Biochemist: What are the two sequences?

Structural biologist: The target is the chemotaxis protein CheW from Desulfovibrionaceae: MAQDAQYGSQRFLTLTLGNELFAIDIFSVREILDYTDITRIPQTPEYMRGVVNVRGSAVPVVDLRMKFGLGQVERTLNTRIVIVEIKKDDALSVMGALADSVKEVLELETDRIDPPPRMGAAVRADFIRGIGKHGDRFLLVLDVDKVFSSDEIHDLSRVLGDDVPPPVQQATPASDEDFFR

The starting design is a 75-residue minibinder: GPERNYVRFLFNLKPPPNATREERLKFFRENIPPGDADKIFVIVPPEDYELLKEYLEEERKKGKLKNVEILVRPQ

All structures here are computed, and every verdict on binding is a prediction from a modelled interface, not a measurement.

Biochemist: Where does the binder sit?

Structural biologist: Its N-terminal loop and first strand lie against target strand residues R30, I32, D34 and V102 to E104. Its other strands and C-terminal loop reach target R11, V105 and the helical I26 and F27.

Biochemist: What does P2N/N5Y do, in the binder's first loop?

Structural biologist: P2 grazes target K103, while N5 hydrogen-bonds to the backbones of target N78 and V102 and lies against R80 and S101. The pair is predicted to destabilize the complex. No reliable pose emerges, so tyrosine's poor fit in that polar niche is only a guess.

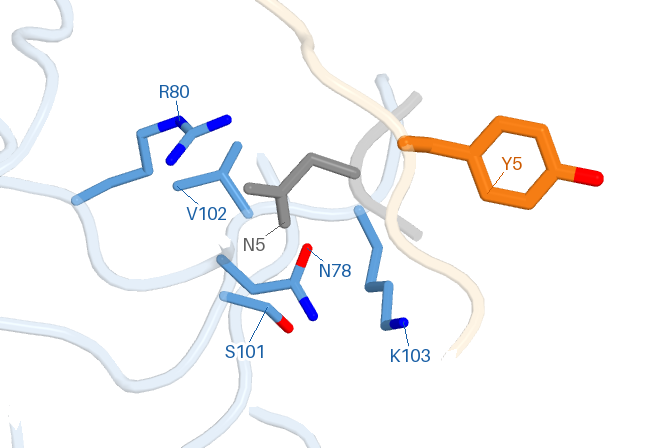
N5Y near target N78, R80 and V102, with the old side chain gray, the new one orange and target residues blue. Each close-up shows one of several predicted models, with close polar atoms joined by dashes; the discussion ignores those that don't recur across predictions.

Biochemist: And I43S/E69Q?

Structural biologist: I43, on strand 2, rests against target F27, and E69, on strand 3, forms a salt bridge with target R11. Destabilization is predicted, with no dependable pose. Losing either the hydrophobic contact or the charge pair could be responsible.

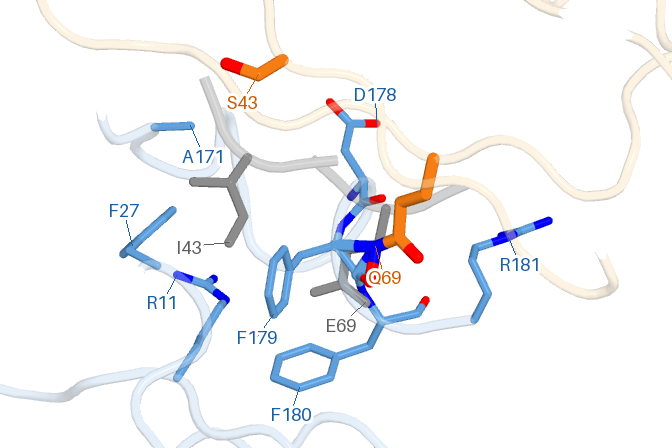
I43S/E69Q with target R11 and F27.

Biochemist: What about R73F?

Structural biologist: R73, in the last loop, leans on target F27. Phenylalanine is predicted to destabilize the complex. Aromatic pairing might sound attractive, but the pose is too uncertain to show what happens.

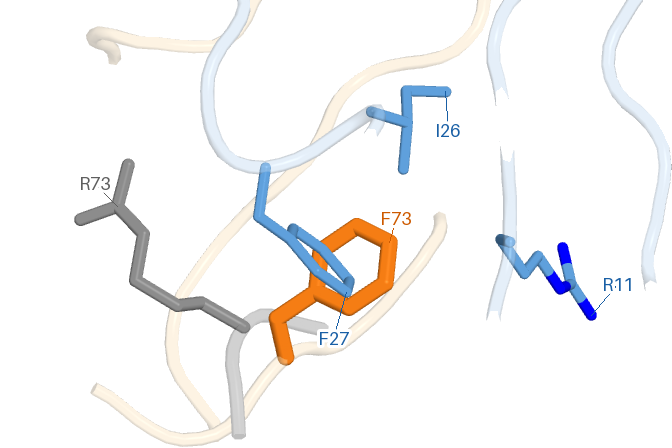
R73F near target R11, I26 and F27.

Biochemist: And P15F?

Structural biologist: This loop proline has no consistent target contact. The mutation is predicted to stabilize the complex and becomes the current lead. Phenylalanine makes no lasting contact either, leaving the gain unexplained.

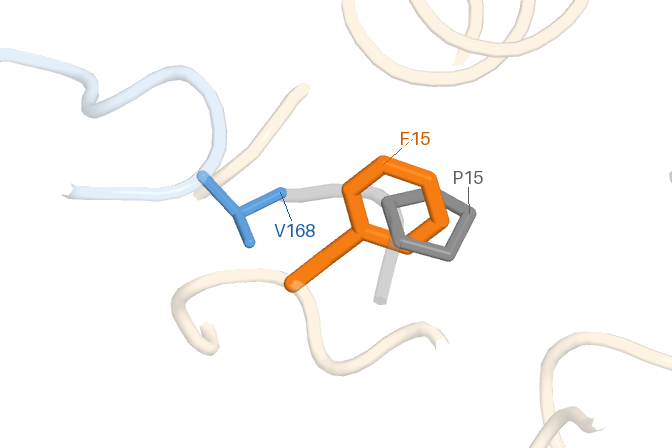
P15F near target V168.

Biochemist: What happens with K26R/N31R, in the binder's first helix?

Structural biologist: Neither original residue reliably touches the target. The prediction is a more stable complex, so both mutations carry forward. The pose shifts, R26 stays free, and R31 lies against target R55 despite their like charges. Binder N5 loses its bond to target V102, and Y6 leaves target K103. None of that clearly explains the gain.

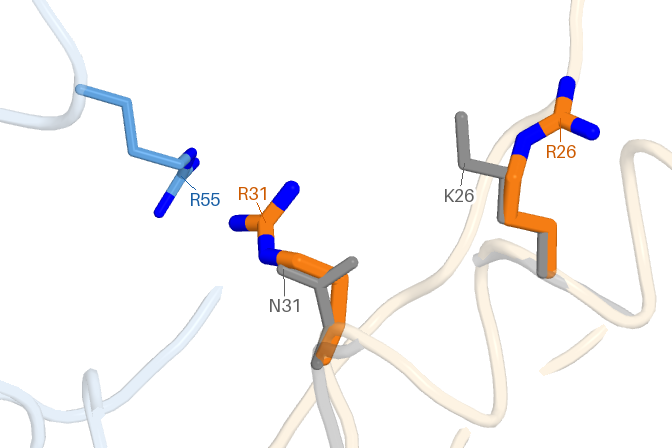
K26R/N31R with target R55.

Biochemist: How about E3Q/I43V?

Structural biologist: In the current lead, loop residue E3 pairs with target K103, and I43 touches target I26 and F27. This variant is predicted to destabilize the complex. Q3 loses the salt bridge and V43 reaches only F27, although binder Y6 regains K103. Both the lost charge and the shorter side chain may matter.

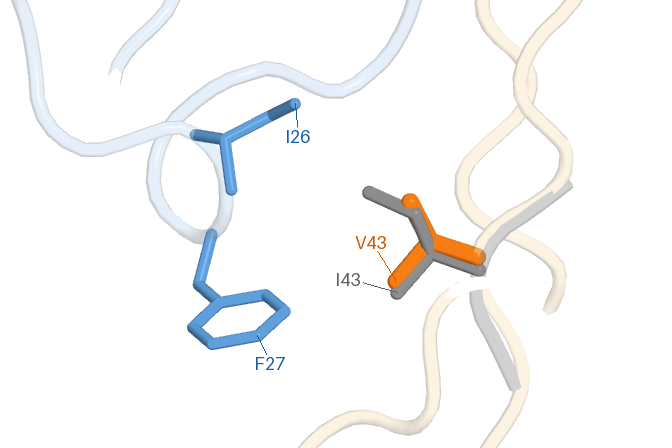
I43V beside target I26 and F27.

Biochemist: And the charge reversal K66D?

Structural biologist: K66 sits in a loop without persistent target contacts. Aspartate is predicted to destabilize the complex. It makes none either, but the pose moves and binder V7 loses a backbone hydrogen bond with target K103, suggesting an indirect effect.

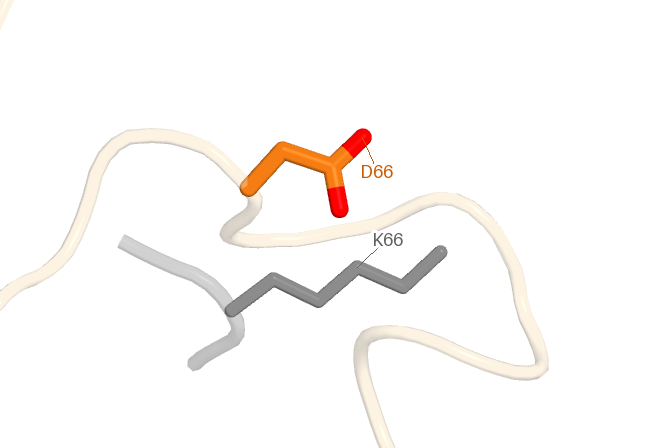
K66D, with no target residue close enough to draw.

Biochemist: What does K14R do?

Structural biologist: Loop residue K14 forms a salt bridge with target E85. Arginine is predicted to stabilize the complex and joins the current lead. The bridge persists, and the broader guanidinium group may engage the carboxylate better.

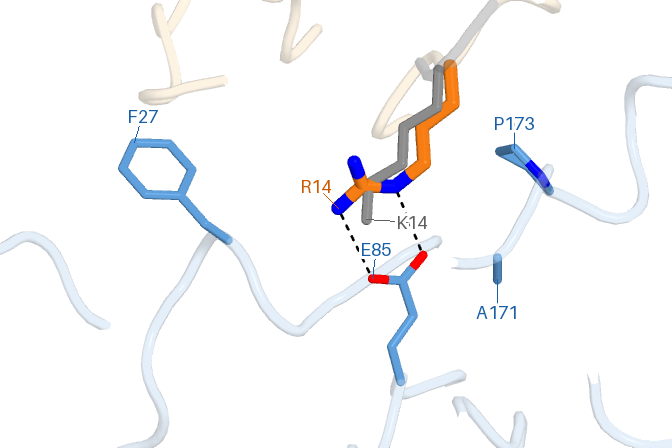
K14R with target E85 and F27.

Biochemist: And the opposite exchange, R24K?

Structural biologist: R24, in the first helix, has no stable target partner. A less stable complex is predicted. Lysine has no partner either, so the contacts offer no reason.

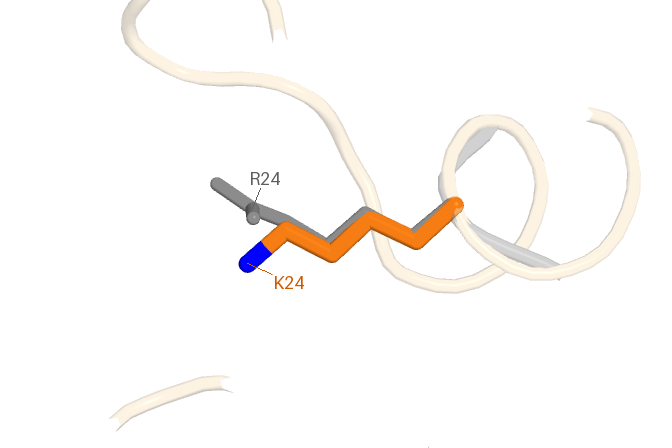
R24K, with no target residue within drawing range.

Biochemist: What about V7H/E23I?

Structural biologist: Loop residue V7 nestles against target L13, V102 and E104, and helical E23 touches target F179. Together the mutations are predicted to destabilize the complex. In a shifted pose, H7 hydrogen-bonds to target R80, I23 touches target D176 and F179, and binder R26 gains target E177 and F180. But binder Y6 loses its backbone bond with target K103, and R8 its bridge to target D34. Those losses may outweigh the additions.

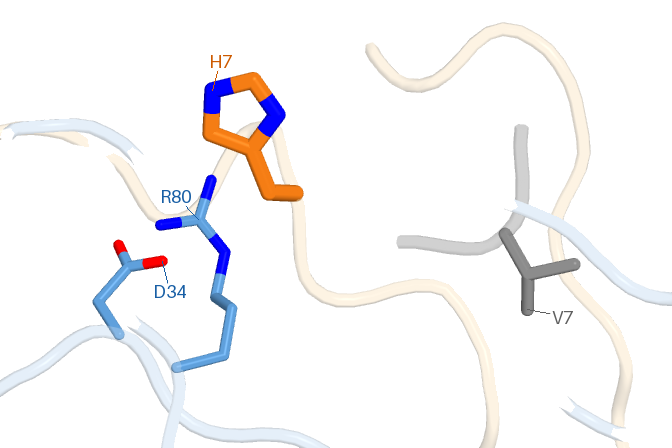
V7H with target D34 and R80.

Biochemist: And R4K/R14P?

Structural biologist: Loop residue R4 only brushes target N78 and K103, whereas R14 holds the E85 bridge. This is predicted to destabilize the complex greatly. K4 makes no consistent contact, and P14 just skims target R55. The pose shifts, adding contacts to target V105 and A174 but breaking binder R8's bridge, N12's bond to target F27 and E23's contact with F179. Proline's missing charge and rigid backbone are plausible causes, though it isn't tested alone.

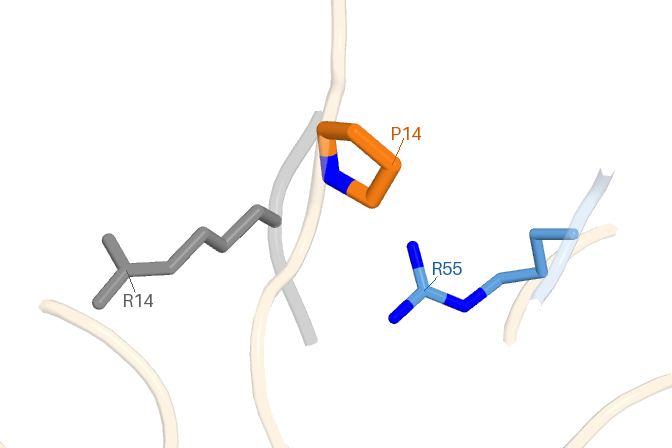
R14P near target R55.

Biochemist: What happens with F27Y/P74I?

Structural biologist: The binder's own F27, in its first helix, contacts target F179, while P74, in the last loop, rests on the target's F27. Strong destabilization is predicted. The pose changes and neither replacement keeps a steady contact. The added hydroxyl may suit a hydrophobic patch poorly, or the loop may need proline's shape.

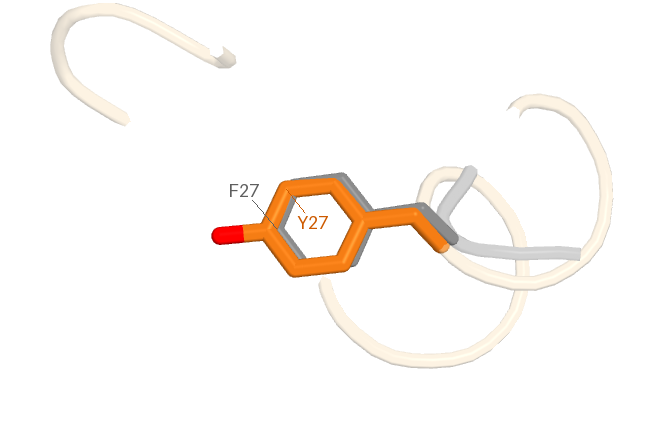
F27Y, with no target residue near enough to show.

Biochemist: And F27L/F41V?

Structural biologist: Binder F27 again starts against target F179, and F41, on strand 2, against target V105. This pair is predicted to stabilize the complex and enters the current lead. L27 meets target F180, while V41 scarcely reaches V105. Binder L10 gains a backbone bond with target I32, and Y6 touches target E104, although the bonds from Y6 to target K103 and N12 to target F27 disappear. Smaller hydrophobic residues may let the strands settle together, but neither mutation can be credited alone.

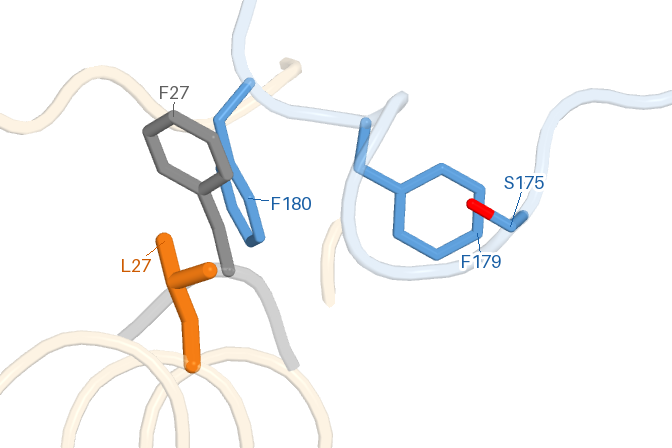
F27L beside target F179 and F180.

Biochemist: How about N5G/Y6P?

Structural biologist: Both loop residues face target K103 and E104, N5 only lightly. Predicted stability is essentially unchanged, so the current lead stands. G5 loses contact and P6 keeps only K103, while binder N12 regains its bond to target F27 and I43 touches target I26. These changes may cancel.

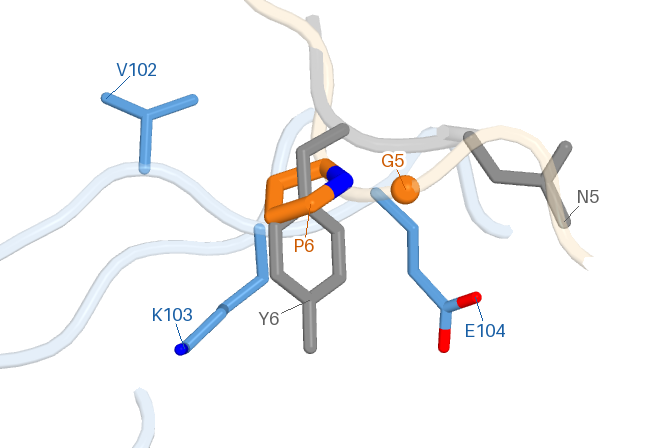
N5G/Y6P along target V102, K103 and E104.

Biochemist: And R4P/L71I?

Structural biologist: R4 now has no regular partner, and L71, on strand 3, lies against target R11 and I26. The prediction is about level, and neither mutation is kept. P4 stays free. In a shifted pose, I71 touches target R11, F27 and V105, while binder Y6 leaves E104. Isoleucine seemingly trades one hydrophobic fit for another.

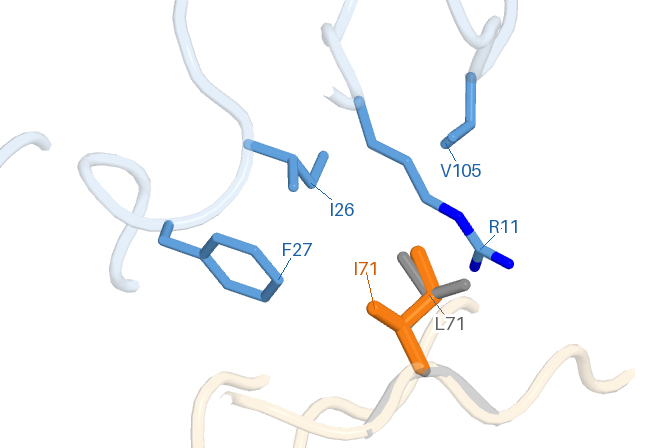
L71I among target R11, I26, F27 and V105.

Biochemist: What does Y6E/F11E do?

Structural biologist: Y6 lies against target K103 and E104, and F11, on strand 1, against target E31. The variant is predicted to destabilize the complex severely. The pose shifts, and binder positions 4 to 6 gain hydrogen bonds to target N78, V102 and K103. However, E6 sits near target E104 and E11 near target E31, while binder V7 leaves target L13 and R31 loses its bridge to E31. Charge repulsion is a likely cause.

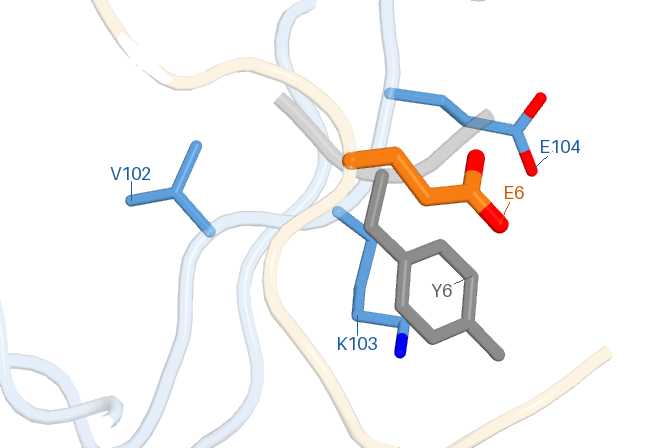
Y6E beside target V102, K103 and E104.

Biochemist: Which design comes out best?

Structural biologist: The one carrying K14R/P15F/K26R/F27L/N31R/F41V. It has a confidently modelled interface and is predicted to form a far more stable complex than the start.

Its sequence is: GPERNYVRFLFNLRFPPNATREERLRLFRERIPPGDADKIVVIVPPEDYELLKEYLEEERKKGKLKNVEILVRPQ

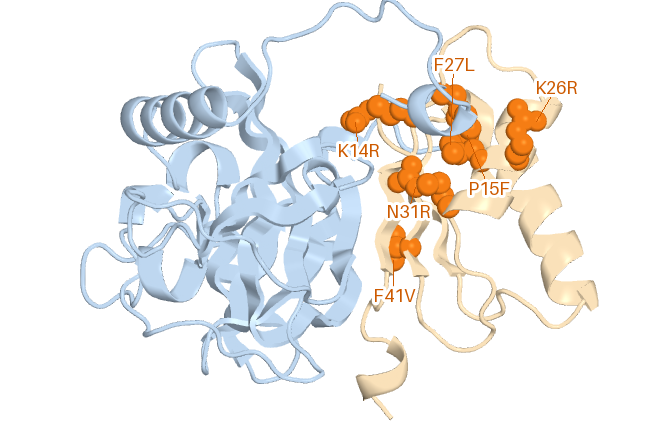
The final complex, with the target pale blue, the binder pale orange and side chains that differ from the start as orange spheres.

Biochemist: So what does this target want from a binder?

Structural biologist: The predictions favor backbone pairing from binder V7, L10 and N12 to target K103, I32 and R30. They favor nonpolar side chains at binder 7, 10, 43, 71 and 74, covering target L13, I26, F27, V29 and I32, with R73 also against F27. Binder P16, E23 and L27 meet target F179 and F180. Arginines at binder 8, 14, 26 and 31 pair with target D34, E85, D176 and E31.

They disfavor phenylalanine at binder 73, aspartate at 66 and lysine at 24. With less certainty, since these mutations come in pairs, they argue against acids at 6 and 11, histidine at 7, proline at 14, tyrosine at 27 and shrinking I43.